The target is a DUF7344 domain-containing protein from Halobiforma.

Target sequence: MPAPLERGYSNSLDESFRLLANYRRRCVLHCLRKNHSLTVSETARQIAAWERDCPLEDISGEAIRQITTNLYHTHLPKLENANLVEFDPSSKRIIACELPSFIATALELCAWEDYGDNSHRN

Starting minibinder sequence: SLKEKAYKLIDDFAKVDPEAGDEFREALDKDESYKEIREKVKESGYHSPAYKILLKVMKAVFKN

Modelled complex:
Amino acid sequence: MPAPLERGYSNSLDESFRLLANYRRRCVLHCLRKNHSLTVSETARQIAAWERDCPLEDISGEAIRQITTNLYHTHLPKLENANLVEFDPSSKRIIACELPSFIATALELCAWEDYGDNSHRN
Amino acid sequence: SLKEKAYKLIDDFAKVDPEAGDEFREALDKDESYKEIREKVKESGYHSPAYKILLKVMKAVFKN
Repeated sequence: MPAPLERGYSNSLDESFRLLANYRRRCVLHCLRKNHSLTVSETARQIAAWERDCPLEDISGEAIRQITTNLYHTHLPKLENANLVEFDPSSKRIIACELPSFIATALELCAWEDYGDNSHRN
Repeated sequence: SLKEKAYKLIDDFAKVDPEAGDEFREALDKDESYKEIREKVKESGYHSPAYKILLKVMKAVFKN
């Protein structure tokens, strides 16, 4: 007697699209596609640079701390629970996991808008 | 191509929200501008919170 298949592909897929809807979560994954691992603070600096469209060296420590707190409290738990990243608390590094192909495709397509040159806006 | 990749992503999204997926596919088929697509999606009512990612994809495709 077969039970209905109620937990299907669409629930996991919906969760993935909801995770990708947030800019900073996409930015974490963008960073990890470029480097297998980064510290939380290195990641926060890169996010700040992209948000402000300015060089990394111009990012203040306060901006890094603010985004670091946001990553620790909100985004890293969600990404880790979804097995998209691993967090090593001893080294404070975020480590890339293998991404499902549709997530990798979505990140590739969004990269230009997320951190590419938008000459019309500048 | 970016368009081929966009169609594949839209197919996956359509499994979550078929109505929005059909609208994004139609927009790609008709080569509609990003602005037209954004207005069409807004007029169709509520869609999954995830549709934001598809709007960004469409914007990227239509920038060439």

All structures, and the effect of every edit on binding, are computational predictions rather than measurements.

The first variant, K56L, is expected to enhance affinity over the starting design. In helix 4 of the binder, Lys56 forms a salt bridge with target Asp114 but also lies close to the like-charged Arg26. Leucine gives up both interactions and rests against target Cys110 and Glu113, while binder Lys52 gains contact with target Ala21. Relief of the repulsion, together with nonpolar packing, probably outweighs the lost salt bridge. This variant becomes the template.

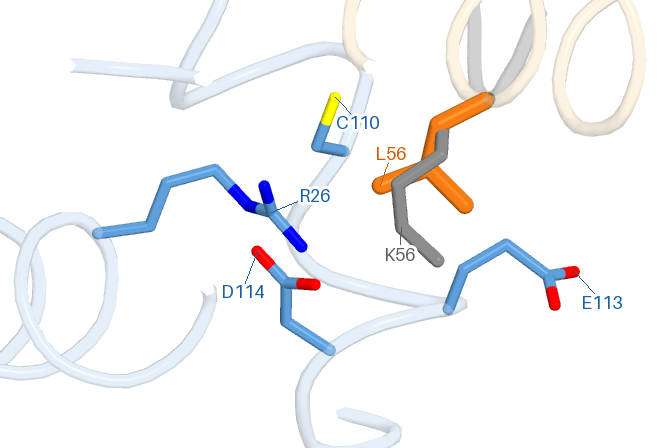
K56L near target Arg26, Cys110, Glu113 and Asp114, with the old side chain in gray, the new one in orange and target residues in blue. These views use one predicted model apiece and draw its polar contacts as dashes; the text counts only contacts that most of the models share.

K5F is expected to reduce affinity sharply. Lys5, in helix 1 of the binder, lies along target Thr105, Glu108 and Leu109 and pairs its charge with Glu108. With phenylalanine here, the binder cannot be placed reliably on the target. A rigid ring may fit poorly where a flexible chain lay, and the template keeps Lys5.

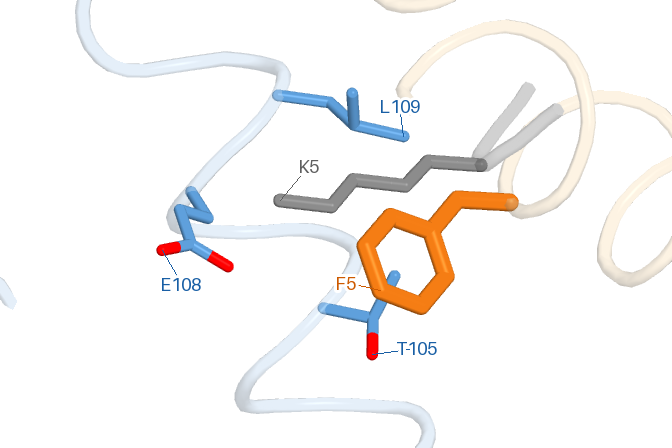
K5F beside target Thr105, Glu108 and Leu109.

A large gain in affinity is expected from F62V. Neither phenylalanine nor valine at this binder loop position makes a stable contact with the target. Elsewhere, binder Leu54 comes to rest on target Phe17, and binder Lys63 loses a salt bridge with target Glu113. These changes do not readily explain the size of the gain, which may arise indirectly from how the neighboring helix settles. Val62 is carried forward.

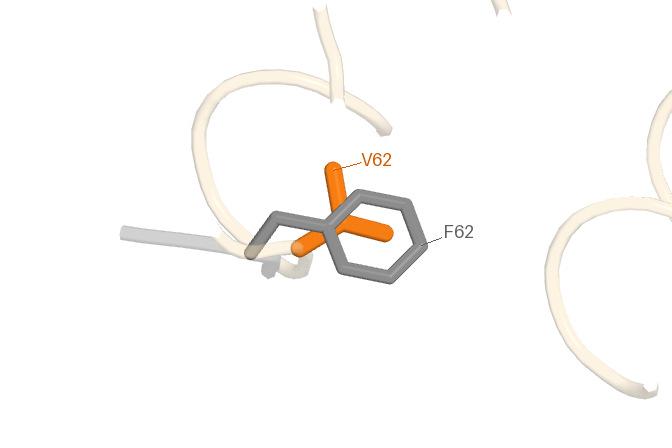
F62V, with no target residue near enough to be drawn.

K59F is expected to reduce affinity greatly. Binder Lys59, in helix 4, runs alongside target Glu113 and forms a salt bridge with it, and the variant yields no dependable model of the complex. Phenylalanine offers the carboxylate no countercharge, although its shape could also be at fault. The edit is dropped.

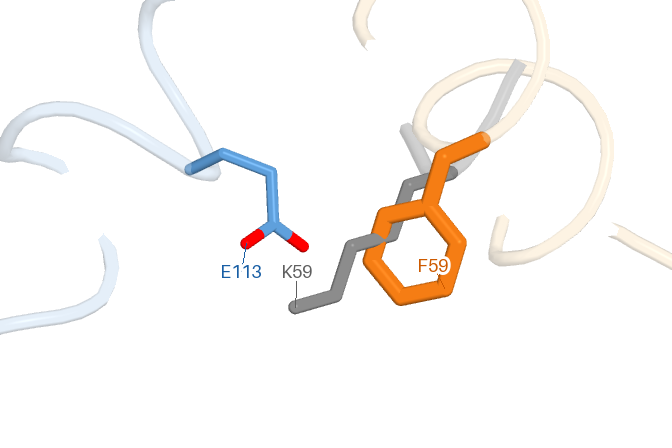
K59F next to target Glu113.

Together, L2R and L54M are expected to enhance affinity. In helix 1, Arg2 touches target Leu109 as leucine did, and in helix 4, Met54 preserves the contact with target Phe17. Binder Ile53 loses its contact with target Cys110, and binder Val57 its contact with Leu109. Flexible methionine may adapt well to an aromatic ring, and arginine adds positive charge near an acidic stretch of the target, but the contacts do not account for the gain or assign it to either edit. Both enter the template.

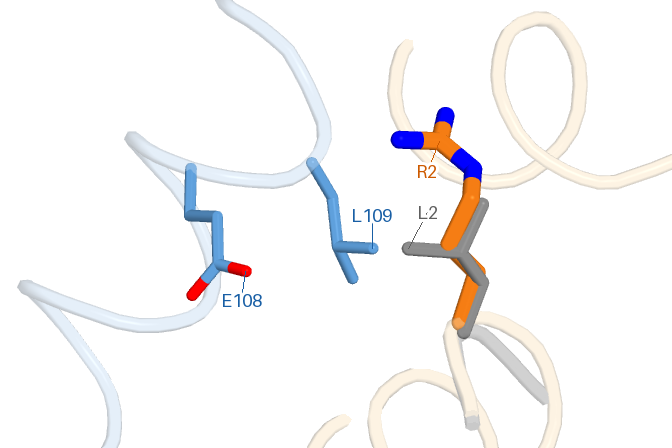
L2R, one of the paired edits, near target Glu108 and Leu109.

A50P leaves predicted affinity about the same. Binder Ala50, early in helix 4, only grazes target Asp14, Phe17 and Arg18, whereas proline sits more fully against Phe17 and Arg18. Proline is often tolerated in the first turn of a helix, which may explain why it does no harm. The closer contact brings no evident benefit, and Ala50 stays.

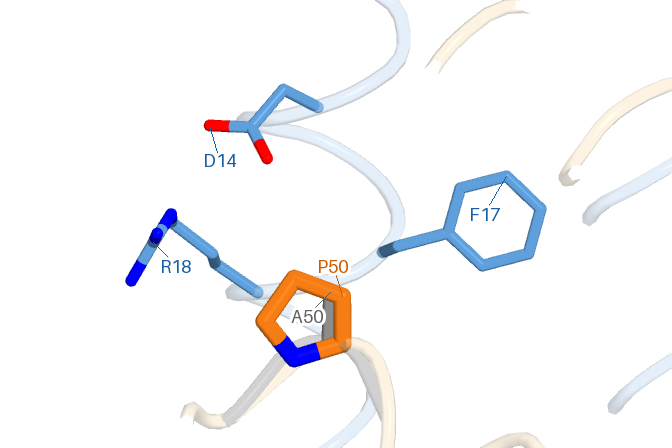
A50P facing target Asp14, Phe17 and Arg18.

Little change in affinity is expected from P49S. The ring of binder Pro49 leans on target Arg18, while serine makes only glancing contact with Arg18 and Ala21. Binder Lys52 picks up a contact with Ala21 in this variant. The proline contact thus appears dispensable, or is offset nearby, and the template is unchanged.

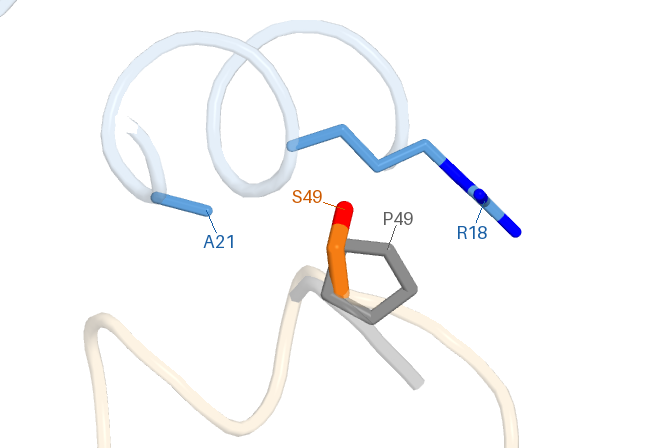
P49S near target Arg18 and Ala21.

F13E is expected to reduce affinity substantially. Phe13, in helix 1 of the binder, lies against target Phe17, which glutamate scarcely reaches. The binder shifts on the target, and its Met54 also loses contact with Phe17. Replacing an aromatic ring with a carboxylate probably disrupts the nonpolar cluster around this target residue, since a charge is costly to shield from water. The variant is set aside.

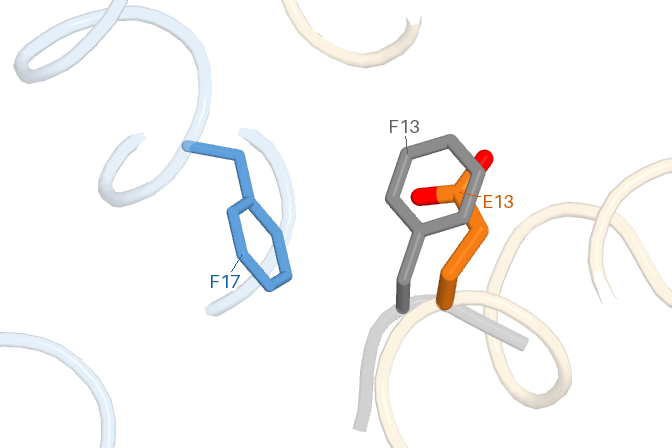
F13E beside target Phe17.

With R2M, predicted affinity is essentially unchanged. Methionine meets target Leu109 just as arginine does, and binder Lys52 and Val57 gain contacts with target Ala21 and Leu109, respectively. Leucine, arginine and methionine all reach Leu109 from this position, presumably through their aliphatic carbons, and the positive charge seems unnecessary. The template retains Arg2.

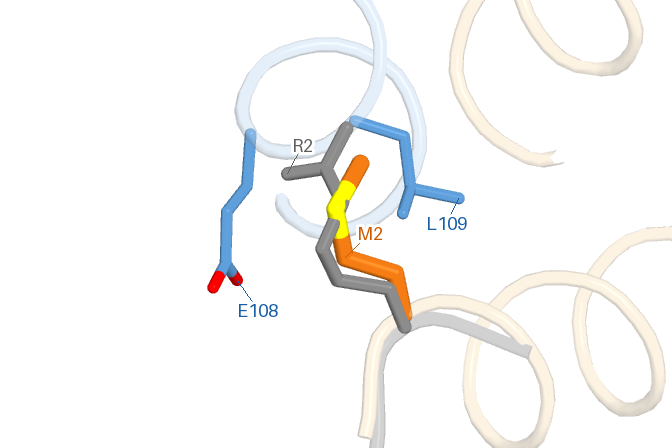
R2M near target Glu108 and Leu109.

The pair A50I and V57D is expected to reduce affinity severely. In the template, binder Ala50 sits at the margin of target Asp14, Phe17 and Arg18, and binder Val57 lightly brushes Leu109 and Cys110. The position of the doubly edited binder is too uncertain for new contacts to be described. Branched isoleucine may crowd its site, and aspartate would bring a charge to a nonpolar patch flanked by acidic residues. Either or both could be responsible, and neither is kept.

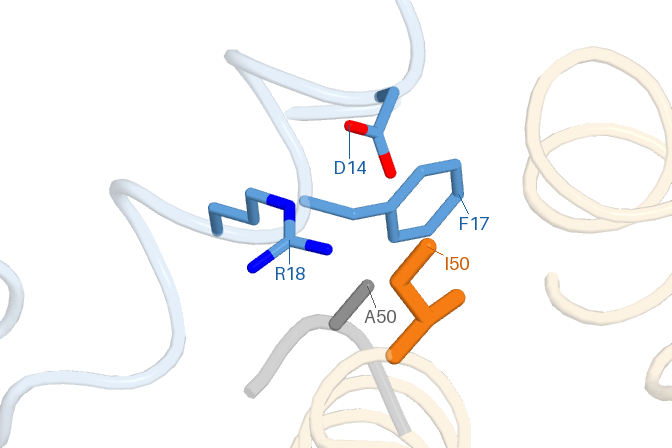
A50I near target Asp14, Phe17 and Arg18, with the variant superimposed on the template's pose.

F13L is expected to reduce affinity. Leucine still touches target Phe17, but binder Leu9 loses its own contact with that ring. New contacts of binder Val16 with target Ser10 and of binder Val57 with target Leu109 do not make up the difference. The loss is milder than with glutamate, suggesting that nonpolar character supplies part of what position 13 needs and that the size or aromaticity of phenylalanine supplies more. Phe13 remains.

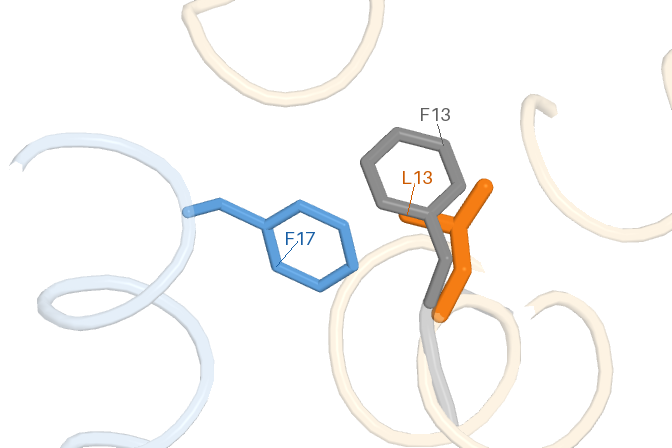
F13L against target Phe17.

Reduced affinity is also expected from L56A. Binder Leu56 covers target Cys110 and Glu113, whereas alanine comes only faintly into contact with these residues and Arg26. Binder Met54 loses its contact with target Phe17, although Val57 regains Leu109. Alanine, like leucine, avoids the charge repulsion of the original lysine, so the result suggests that the bulk of leucine contributes in its own right. The template keeps Leu56.

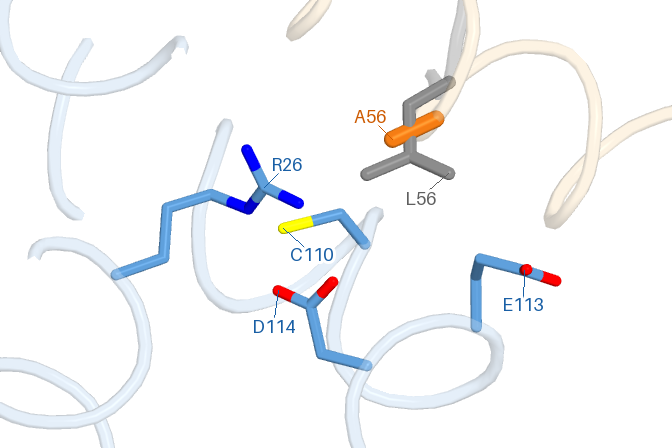
L56A among target Arg26, Cys110, Glu113 and Asp114.

K5M is expected to have little effect on affinity. Methionine lies along target Thr105, Glu108 and Leu109 as lysine does, but cannot form the salt bridge with Glu108. That charge pair therefore seems replaceable, and the large loss with K5F more likely reflects the shape of the ring than the missing charge. A long, flexible side chain appears to be what suits this site. The edit is not adopted.

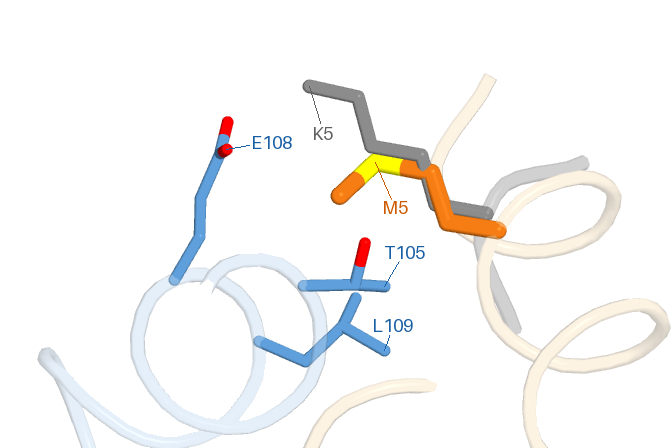
K5M alongside target Thr105, Glu108 and Leu109.

L56N is expected to reduce affinity. Asparagine gives up the packing of leucine against target Cys110 and Glu113 and merely skims Arg26 and Cys110. Contacts gained between binder Ile53 and target Arg26, and between binder Val57 and target Leu109, do not compensate. Asparagine is close to leucine in size but is polar and less favorable in a helix, which supports a preference for a sizable nonpolar residue here. Leu56 is again retained.

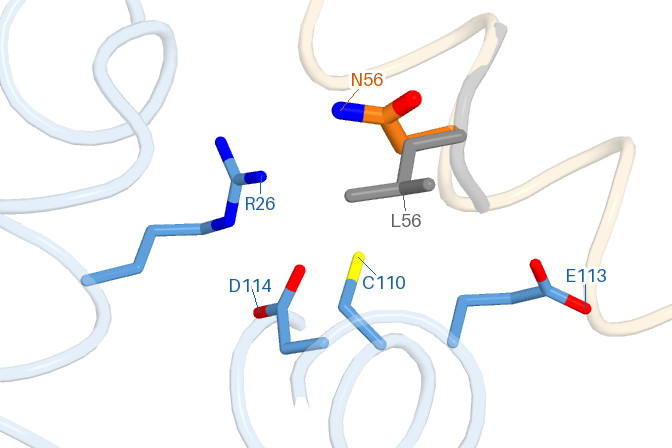
L56N among target Arg26, Cys110, Glu113 and Asp114.

Combining A50S with I53L leaves predicted affinity roughly level. Ser50, like alanine, makes only light contact with target Asp14, Phe17 and Arg18, and it also grazes Ala21. Leu53 preserves the contacts of isoleucine with target Phe17 and Leu20 and extends to Ala21. Binder Val61 gains target Leu109, while binder Pro49 loses Arg18. Both edits conserve approximate size and may simply be tolerated, although opposing effects cannot be excluded. Neither joins the template.

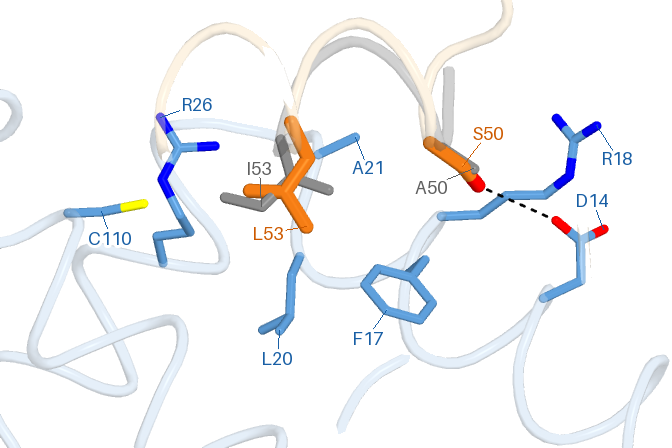
I53L and A50S with target Asp14, Phe17, Arg18, Leu20, Ala21, Arg26 and Cys110.

No appreciable change in affinity is expected from K15E. Lysine and glutamate at this position in binder helix 1 both touch target Leu13. Tolerance of a charge reversal suggests that the contact is made by the hydrocarbon part of the side chain, with the charged tip left in solvent. Lys15 stays in place.

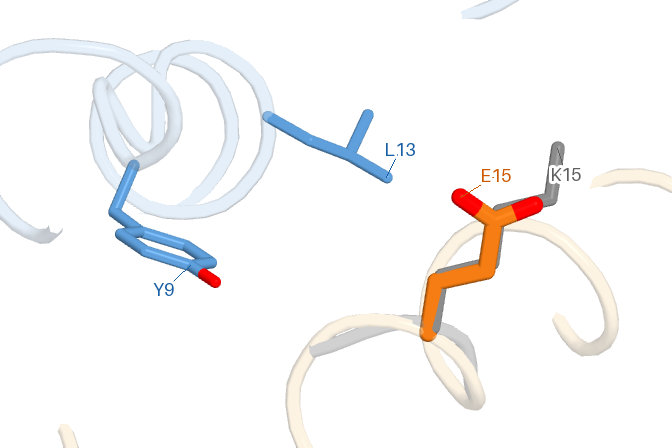
K15E near target Tyr9 and Leu13.

F13K is expected to reduce affinity markedly. The contact of binder Phe13 with target Phe17 disappears, and lysine finds no lasting partner on the target. The binder moves to a different position, and its Pro49 loses contact with target Arg18. Since glutamate is also very damaging, the problem is probably the replacement of a nonpolar ring with a charge of either sign. The template keeps Phe13.

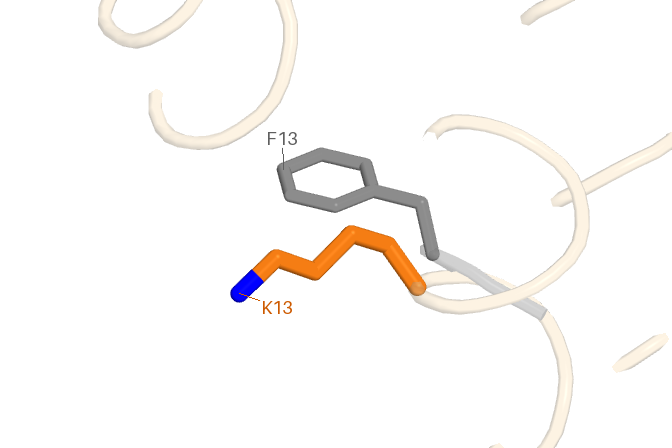
F13K, with the template superimposed on the variant's pose and no target residue near enough to be drawn.

D12V is expected to enhance affinity. Asp12, in binder helix 1, touches target Phe102, while valine holds that contact and also reaches Leu13 and Phe17. The edit removes a carboxylate from beside these nonpolar residues and probably extends the cluster formed by binder Leu9 and Phe13. Val12 is incorporated into the template.

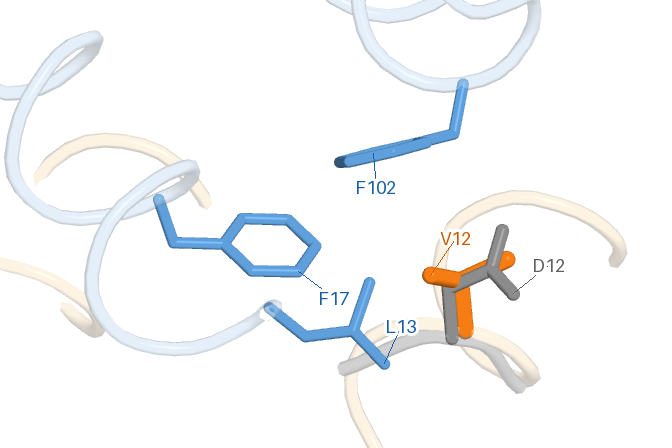
D12V against target Leu13, Phe17 and Phe102.

This last variant is the best design overall and carries L2R, D12V, L54M, K56L and F62V. Its interface is modelled with confidence, and its predicted affinity is far higher than that of the starting design.

Final minibinder sequence: SRKEKAYKLIDVFAKVDPEAGDEFREALDKDESYKEIREKVKESGYHSPAYKIMLLVMKAVVKN

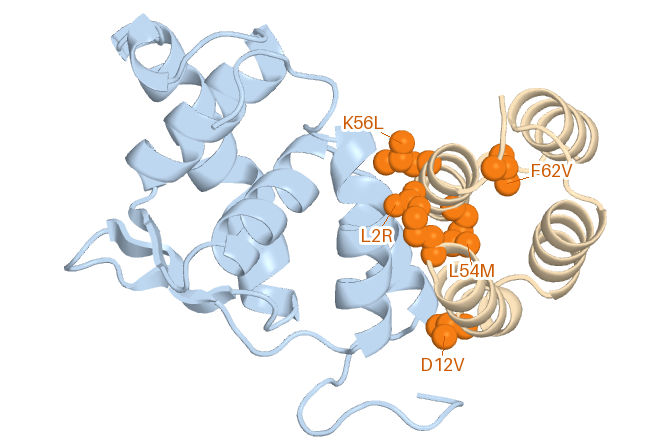
The final complex, with the target in pale blue, the binder in pale orange and side chains that differ from the starting design as orange spheres.

The predictions favor a binder that surrounds target Phe17 with nonpolar side chains from helices 1 and 4, here Leu9, Val12, Phe13, Val16, Ala50, Ile53 and Met54. At binder position 13, phenylalanine is preferred to leucine and greatly preferred to either charge. At position 12, valine suits the patch of target Leu13, Phe17 and Phe102 better than aspartate. Against target Cys110 and Glu113, position 56 favors leucine over a small residue, a polar amide or a lysine that approaches target Arg26.

Toward the edges, the predictions favor a long, flexible side chain at binder position 5, charged or not, and retention of Lys59 opposite target Glu113. Phenylalanine is best avoided at both, and valine is strongly preferred to it at loop position 62, despite making no stable target contact. Binder positions 2, 15 and 49 appear more permissive, and position 50 accepts compact residues. The combination of isoleucine at 50 and aspartate at 57 is strongly disfavored. Overall, predicted affinity benefits most consistently from well-fitted nonpolar packing, with charged groups kept at the rim of the interface.